Designing a minibinder against a ferredoxin

A proline stands at the centre of this site, its ring set in a loop just after a cysteine and shortly before an aspartate. It belongs to a ferredoxin from Synechococcales, a member of a family of small iron-sulfur electron carriers, and the binder facing it is a 90-residue minibinder. Every structure described here, and every gain, loss or lack of change, is a computed estimate and not a measurement.

The target sequence: MGGELRERGVYVDEVTCIGCKNCAHVAPNTFTIEQEHGRSRAFSQNGDDEAVIQEAIDTCPVDCIHWVPYDELKQLEEKGSINKSAP

The starting binder: PHVHHVSLKEFVEALEKSGLSEEQLREAKEAEAEMIEALKKGKTRLWKRQDFRNKKGNSIKIVFHLFPNGLKITMANKDTGEVYMAELPN

This is the structural model for those sequences.
Amino acid sequence: MGGELRERGVYVDEVTCIGCKNCAHVAPNTFTIEQEHGRSRAFSQNGDDEAVIQEAIDTCPVDCIHWVPYDELKQLEEKGSINKSAP
Amino acid sequence: PHVHHVSLKEFVEALEKSGLSEEQLREAKEAEAEMIEALKKGKTRLWKRQDFRNKKGNSIKIVFHLFPNGLKITMANKDTGEVYMAELPN
């Protein structure tokens, strides 16, 4: 029972993120600030409408938030998001 | 990332040193004035984004984000990674 909610998901480049919290303030059911490095992370792909998520993307001054095909999200999650925030 | 937390005065000084043309500076200062006026009028849900390419070809992005508790202004140079951030309380 695969309930596809949308064709694409949202992904945060945690290395580029500056932790300004703009996106988490606009789309609080999608983005959170992770505690270890203070970077934004998408914790849910069905918490906010796409229009709200796009607004959050537009508030990012470093453009670290991207739409990606949903199948790429699964591969990113399999690699571990914390590894992408550590150099 | 290099984030400079600055006063509004220091932000304007950084803006003037960002390599923007005189026209781009005028546009950025106009946006700043508009957002500060919105803050003074008690508006709580407004944002504005400007994307410039400066004289050196660097991408300069400015985001003005008005929240119930104040105005946050961020300027980022995407090519150098340098970021300036000012917060003005309500």

The proline is target P61. Near it lie the target's loop residues I18, C20, V62 and D63, and two helical stretches, one bearing N22, H25 and V26, the other E55, D58 and T59. The binder meets this surface mostly with side chains from its strands. Each variant is compared with the parent, the best design up to that point. Both chains have residues 61 and 63, so keep track of which is speaking to which; replacements are always in the binder.

1. What happens with H65N+M85K, on the binder's third and fifth strands? The pair is predicted to weaken binding. H65 rests against target N22 and T59, and the asparagine exchanges that packing for hydrogen bonds to N22 and the T59 backbone. M85 lies against target C20, which the lysine hardly reaches. The new hydrogen bonds may not repay the lost packing, though the two replacements cannot be judged separately. The starting design remains the parent.

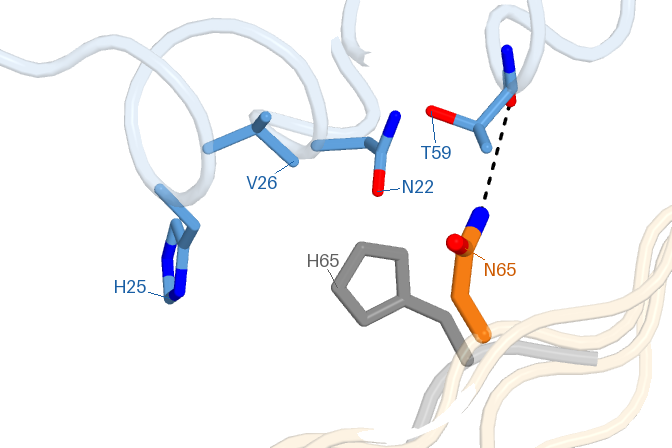
H65N beside target N22, H25, V26 and T59, with the old side chain in gray, the new one in orange and target residues in blue. The close-ups each come from a single predicted structure, whose polar contacts are dashed; a bond that most other predictions lack is treated as absent in the text.

2. How does W47F, one aromatic for another on the second strand, fare? It ranks lower and is set aside. The tryptophan spreads across target E55, D58 and T59 and forms a hydrogen bond with E55. Phenylalanine still covers D58 and T59 but loses E55 altogether. Its ring is smaller and has no NH to donate, which probably accounts for the difference.

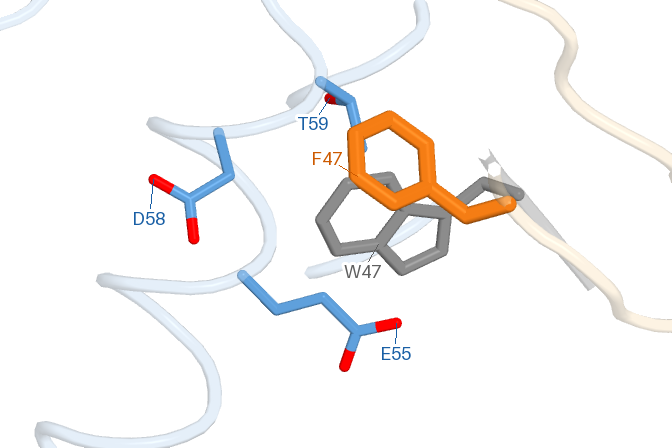
W47F with target E55, D58 and T59.

3. What about K61D+K72Q, which changes a lysine on the third strand and another on the fourth? Predicted binding is improved, and this variant becomes the parent. The contacts offer little explanation. Binder K61 lies against target P61 and makes a salt bridge with target D63, whereas the aspartate puts a negative charge beside D63. Q72 keeps the lysine's hydrogen bond to the target C20 backbone, and binder H65 leaves target T59. The gain belongs to the pair and need not mean that both replacements help.

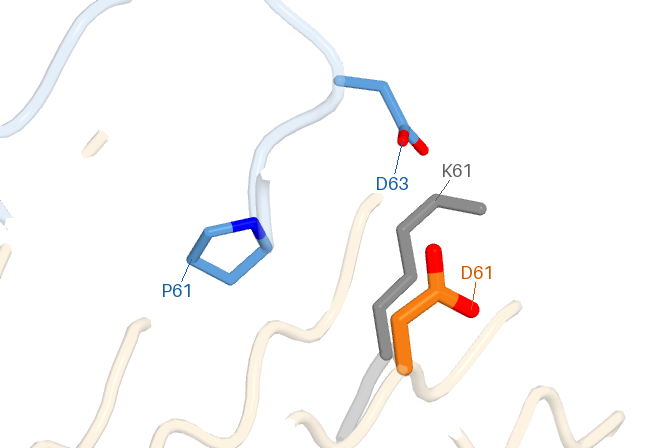
K61D near target P61 and D63.

4. What follows from A76R+M85E, on the fourth and fifth strands? The variant is predicted to be severely damaging, and no reliable arrangement of the complex emerges. In the parent, A76 just brushes target P61 and V62, while M85 covers target C20. A long arginine may not fit where alanine sits, and a glutamate may be a poor neighbour for cysteine. Either could be responsible, and neither is kept.

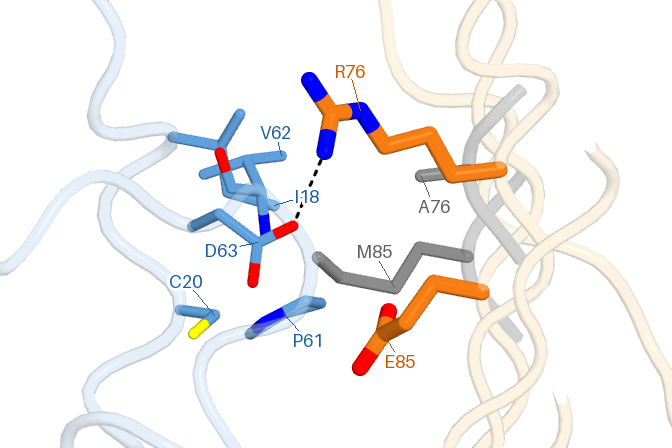
A76R+M85E with target I18, C20, P61, V62 and D63.

5. What does P1E do at the very start of the binder chain? It is predicted to weaken binding. The proline ring nestles against target T16 and I18, but the glutamate finds no lasting partner. Elsewhere, binder Q72 gains a hydrogen bond to target N22 and binder V83 settles against target I18, apparently without making up the loss. This patch seems to suit a compact nonpolar residue better than a flexible acid, and P1 stays.

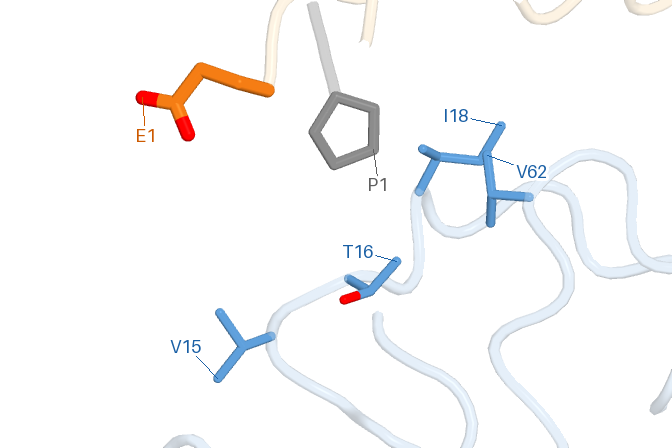
P1E beside target V15, T16, I18 and V62.

6. How do two conservative replacements, R49K+V83L, compare with the parent? They rank far lower. On the second strand, R49 forms hydrogen bonds to the backbone of target D58 and C60 and a salt bridge with target D63; lysine retains only the D58 bond. On the fifth, leucine presses against target V62, which valine only skims. Binder W47 also loses its packing with target D58, and binder K78 with target D63. The cost could come from the lysine, the bulkier leucine or these wider shifts, and both replacements are dropped.

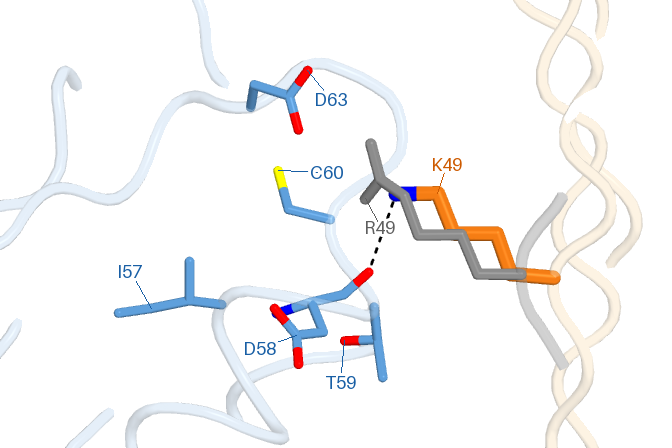
R49K with target I57, D58, T59, C60 and D63.

7. What is the effect of V63A, in the binder's third strand? Predicted binding is sharply reduced. The valine sits against both target T59 and P61, while alanine only grazes the proline. Binder V83 gains contact with target I18, and binder K78 stops packing against target D63. Removing the valine's methyl groups probably leaves a gap in the middle of the interface, so the parent keeps V63.

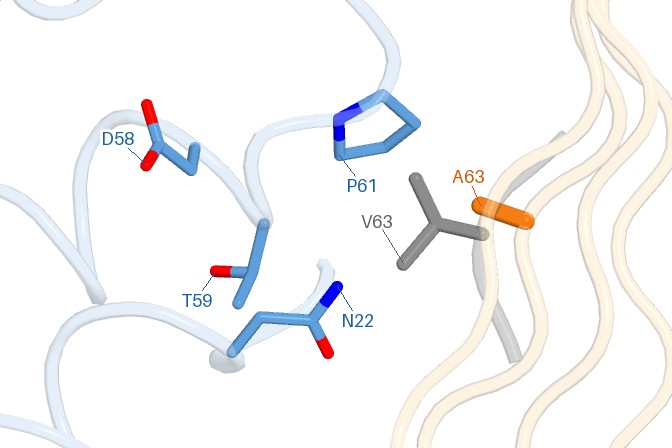
V63A facing target N22, D58, T59 and P61.

8. What comes of W47Q+Q72I? This pair is predicted to weaken binding greatly, and the binder can no longer be placed with confidence. Glutamine cannot supply the broad ring that W47 lays over target E55, D58 and T59, and an isoleucine side chain cannot make Q72's hydrogen bond to the target C20 backbone. The second variant makes the tryptophan a reasonable suspect, but this one does not apportion the loss. The parent is unchanged.

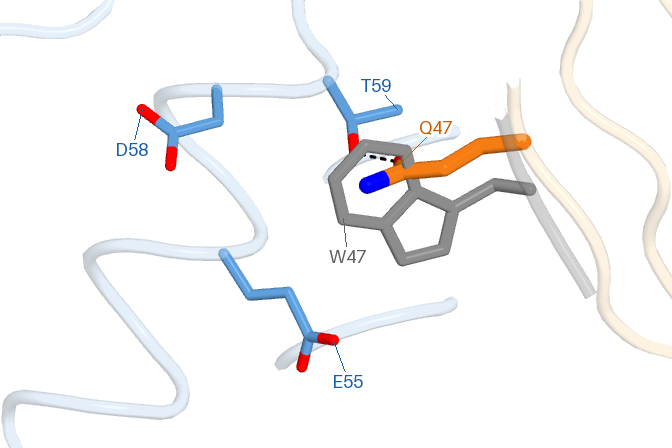
W47Q with target E55, D58 and T59.

9. And R49V, which puts a short, branched side chain on the second strand? It is predicted to be advantageous and is carried forward. The arginine's bonds to the target D58 and C60 backbone and its salt bridge with target D63 all go, and valine rests against target T59 instead. Binder R45 now meets target H25 and bonds to the target V26 backbone. Binder W47 gains target V26 while leaving D58, and binder F67 leaves target N22. Valine favors strands and may let the binder settle toward the target's H25 helix. The arginine's polar contacts are evidently dispensable here.

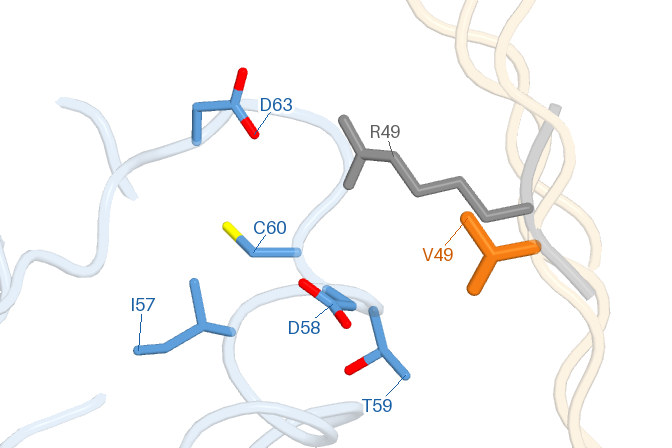
R49V with target I57, D58, T59, C60 and D63.

10. How does this parent respond to L66D+K78Q? The variant ranks far lower, with no trustworthy model of the complex, and is discarded. Binder K78, in a loop, lies against target D63 and forms a salt bridge that neutral glutamine cannot reproduce. L66, on the third strand, has only marginal contact with target H25, but aspartate is a poor strand former and might disturb the binder's own fold. Both explanations remain open.

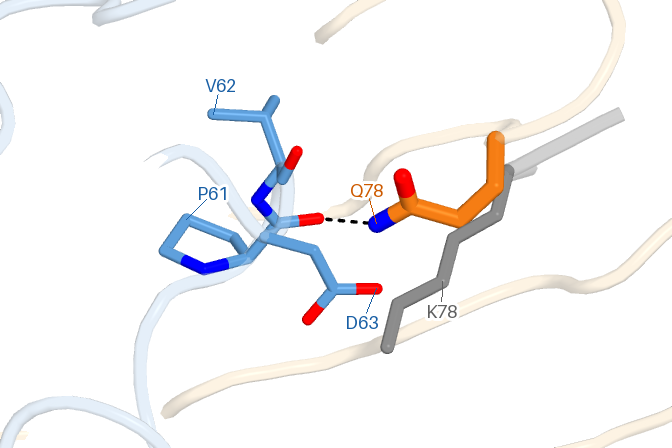
K78Q near target P61, V62 and D63.

11. What happens when R45S+V63A shortens a loop side chain and a strand side chain together? Predicted binding is reduced, and the parent stands. R45 lies along target H25 and bonds to the backbone of H25 and V26; serine manages only a hydrogen bond to H25. Alanine again gives up the valine's close fit with target T59 and P61. Binder W47 shifts from target T59 toward H25, binder H65 exchanges its bond to target N22 for one to T59, and binder D61 moves clear of target D63. Since V63A is damaging alone in an earlier parent, this says little about R45 itself.

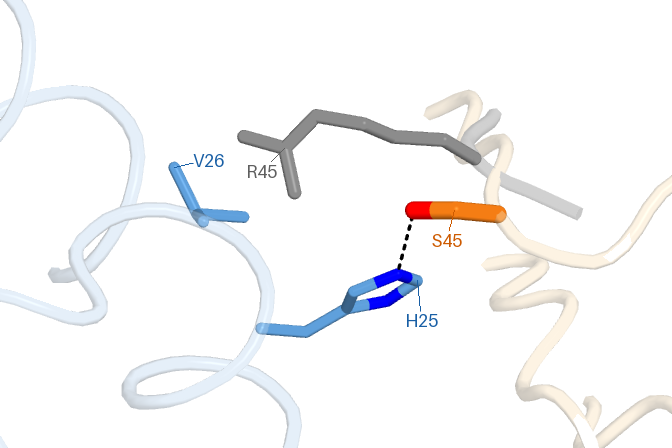
R45S beside target H25 and V26.

12. What does the charge reversal E87R do on the fifth strand? It is predicted to be strongly damaging and is not retained. Neither side chain has a stable contact with the target, so direct interactions do not explain the result. The changes lie elsewhere: binder P1 loses target V62, binder R45 its bond to the target V26 backbone, and binder V49 target T59, while binder F67 regains target N22. An indirect effect on the binder's shape or seating is possible.

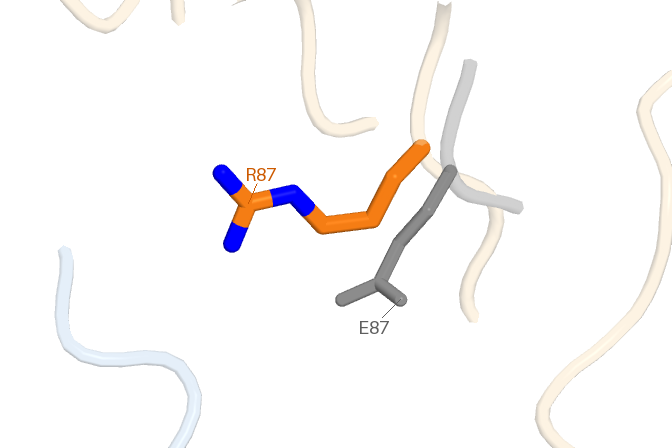
E87R, with no target residue near enough to be drawn.

13. How does T74I fare on the fourth strand? It ranks lower, and threonine stays. T74 rests against target P61, and the larger isoleucine reaches target C20 as well. However, neighbouring binder Q72 loses both its packing and its backbone hydrogen bond at C20, and binder R45 loses its bond to the target V26 backbone. The added bulk may displace other side chains, so a new hydrophobic contact has to be weighed against what it disrupts.

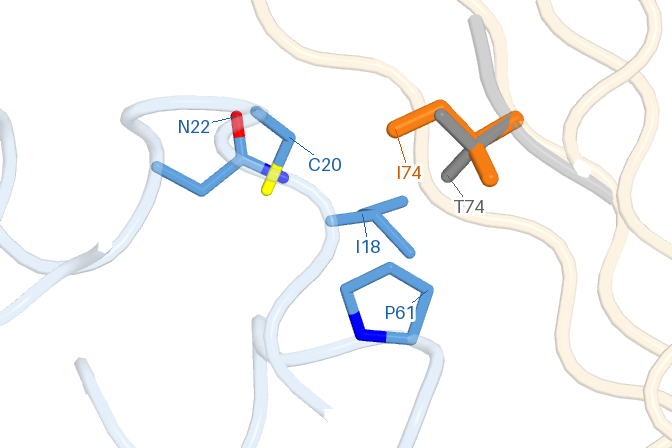
T74I among target I18, C20, N22 and P61.

14. What about Q72K, which restores the starting residue at this position? Predicted binding is greatly reduced, and the placement of the binder becomes uncertain. In the parent, Q72 lies against target C20 and forms hydrogen bonds with its backbone and with target N22. Lysine adds length and a positive charge in the neighbourhood of target K21, which might be unfavorable. Yet it bonds to C20 in the starting design, so its effect seems to depend on the rest of the binder. Q72 is kept.

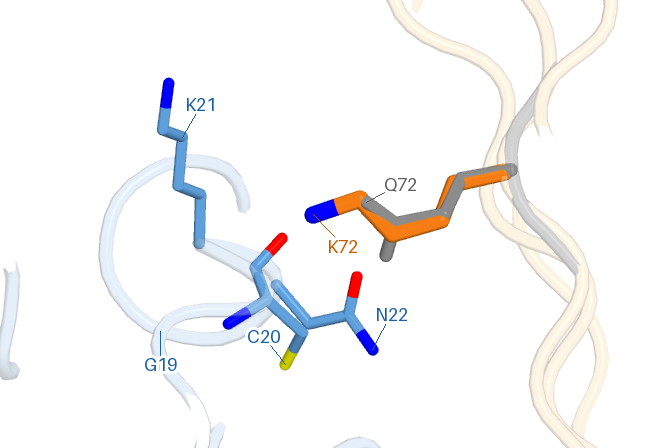
Q72K near target G19, C20, K21 and N22, with the variant laid onto the parent's pose.

15. And Q72S, at the same position? It is predicted to be tolerated, ranking about level with the parent, which stays in place. Serine makes no persistent contact with the target, so the bonds to target C20 and N22 disappear, as does the bond from binder H65 to N22. These bonds therefore appear to contribute little overall. The previous result more likely reflects something lysine introduces than something glutamine supplies.

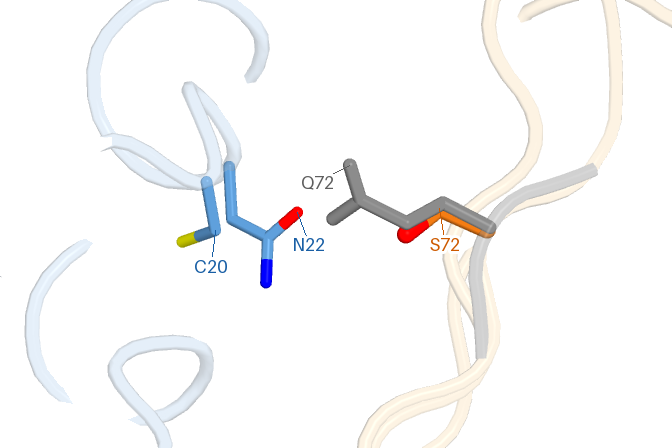
Q72S with target C20 and N22.

16. What results from H65D+A76I, on the third and fourth strands? The pair is predicted to be highly damaging, leaves no dependable binding arrangement, and is rejected. In this parent, H65 both lies against and hydrogen-bonds to target N22 and H25, and A76 touches target P61. Aspartate removes the ring and adds a negative charge, while isoleucine may crowd the proline. This agrees with the earlier variants at both positions, though neither position has been changed alone.

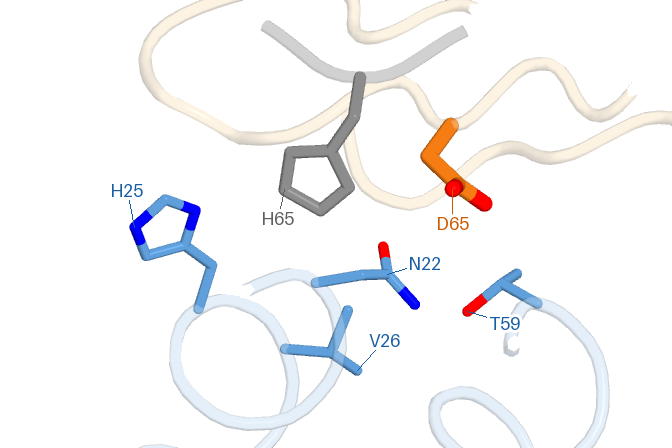
H65D with target N22, H25, V26 and T59.

17. What does W47R do, given the acidic target residues nearby? It ranks far lower, and the complex cannot be modelled convincingly. W47 now spans target V26, E55 and T59 and keeps its hydrogen bond to E55. Arginine could in principle pair with that glutamate, but its flexible chain is probably no substitute for a broad, rigid ring against valine and threonine. As with phenylalanine and glutamine, the comparison favors tryptophan, which remains.

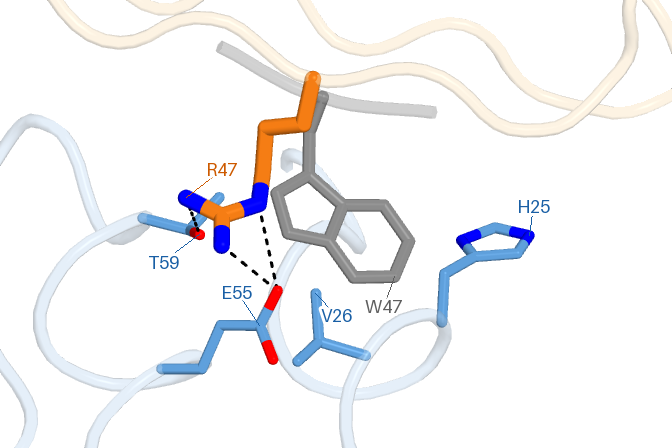
W47R with target H25, V26, E55 and T59.

18. What happens with D61K, a return to the starting residue on the third strand? It is predicted to strengthen binding and becomes the parent. The aspartate holds a like charge near target D63. Lysine turns this into a salt bridge, lies against target P61 and bonds to the backbone of target D58 and C60, although binder K78 loses its packing against D63. These are the backbone partners that binder R49 once held, so the valine at 49 may leave room for lysine to reach them. The result also suggests that K72Q supplies the gain in the third variant, although the surrounding sequence differs.

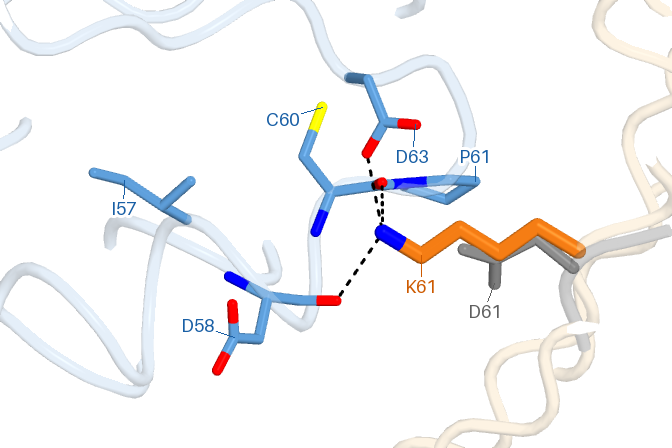
D61K with target I57, D58, C60, P61 and D63.

This last variant is the best overall. It differs from the start only by R49V+K72Q, ranks far higher, and has a confidently predicted interface.

The final binder: PHVHHVSLKEFVEALEKSGLSEEQLREAKEAEAEMIEALKKGKTRLWKVQDFRNKKGNSIKIVFHLFPNGLQITMANKDTGEVYMAELPN

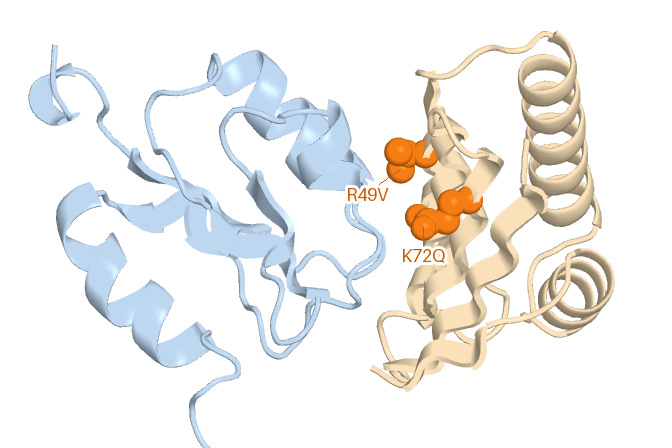
The whole final complex, with the target in pale blue, the binder in pale orange and the side chains that differ from the start as orange spheres.

What, then, does this target want? The predictions favor a closely fitted centre over target T59 and P61, with valine at binder positions 49 and 63 and modest side chains, T74 and A76, beside the proline. They favor tryptophan at binder 47, covering target V26 and T59 while bonding to E55, and lysine at binder 61, meeting target D63 and the nearby backbone. Binder P1 suits the patch around target I18, and binder 72 does best with a neutral polar residue, glutamine or serine. Binder R45 and H65 against the target's H25 helix, K78 at target D63 and M85 at target C20 are reasonable to keep, although each is tested only alongside another replacement.

The predictions argue against shrinking binder V63, enlarging T74, replacing W47, putting an acid at binder 1 or 61, and putting lysine at binder 72 in the later background. They also favor leaving binder E87 alone, even though it has no steady contact with the target.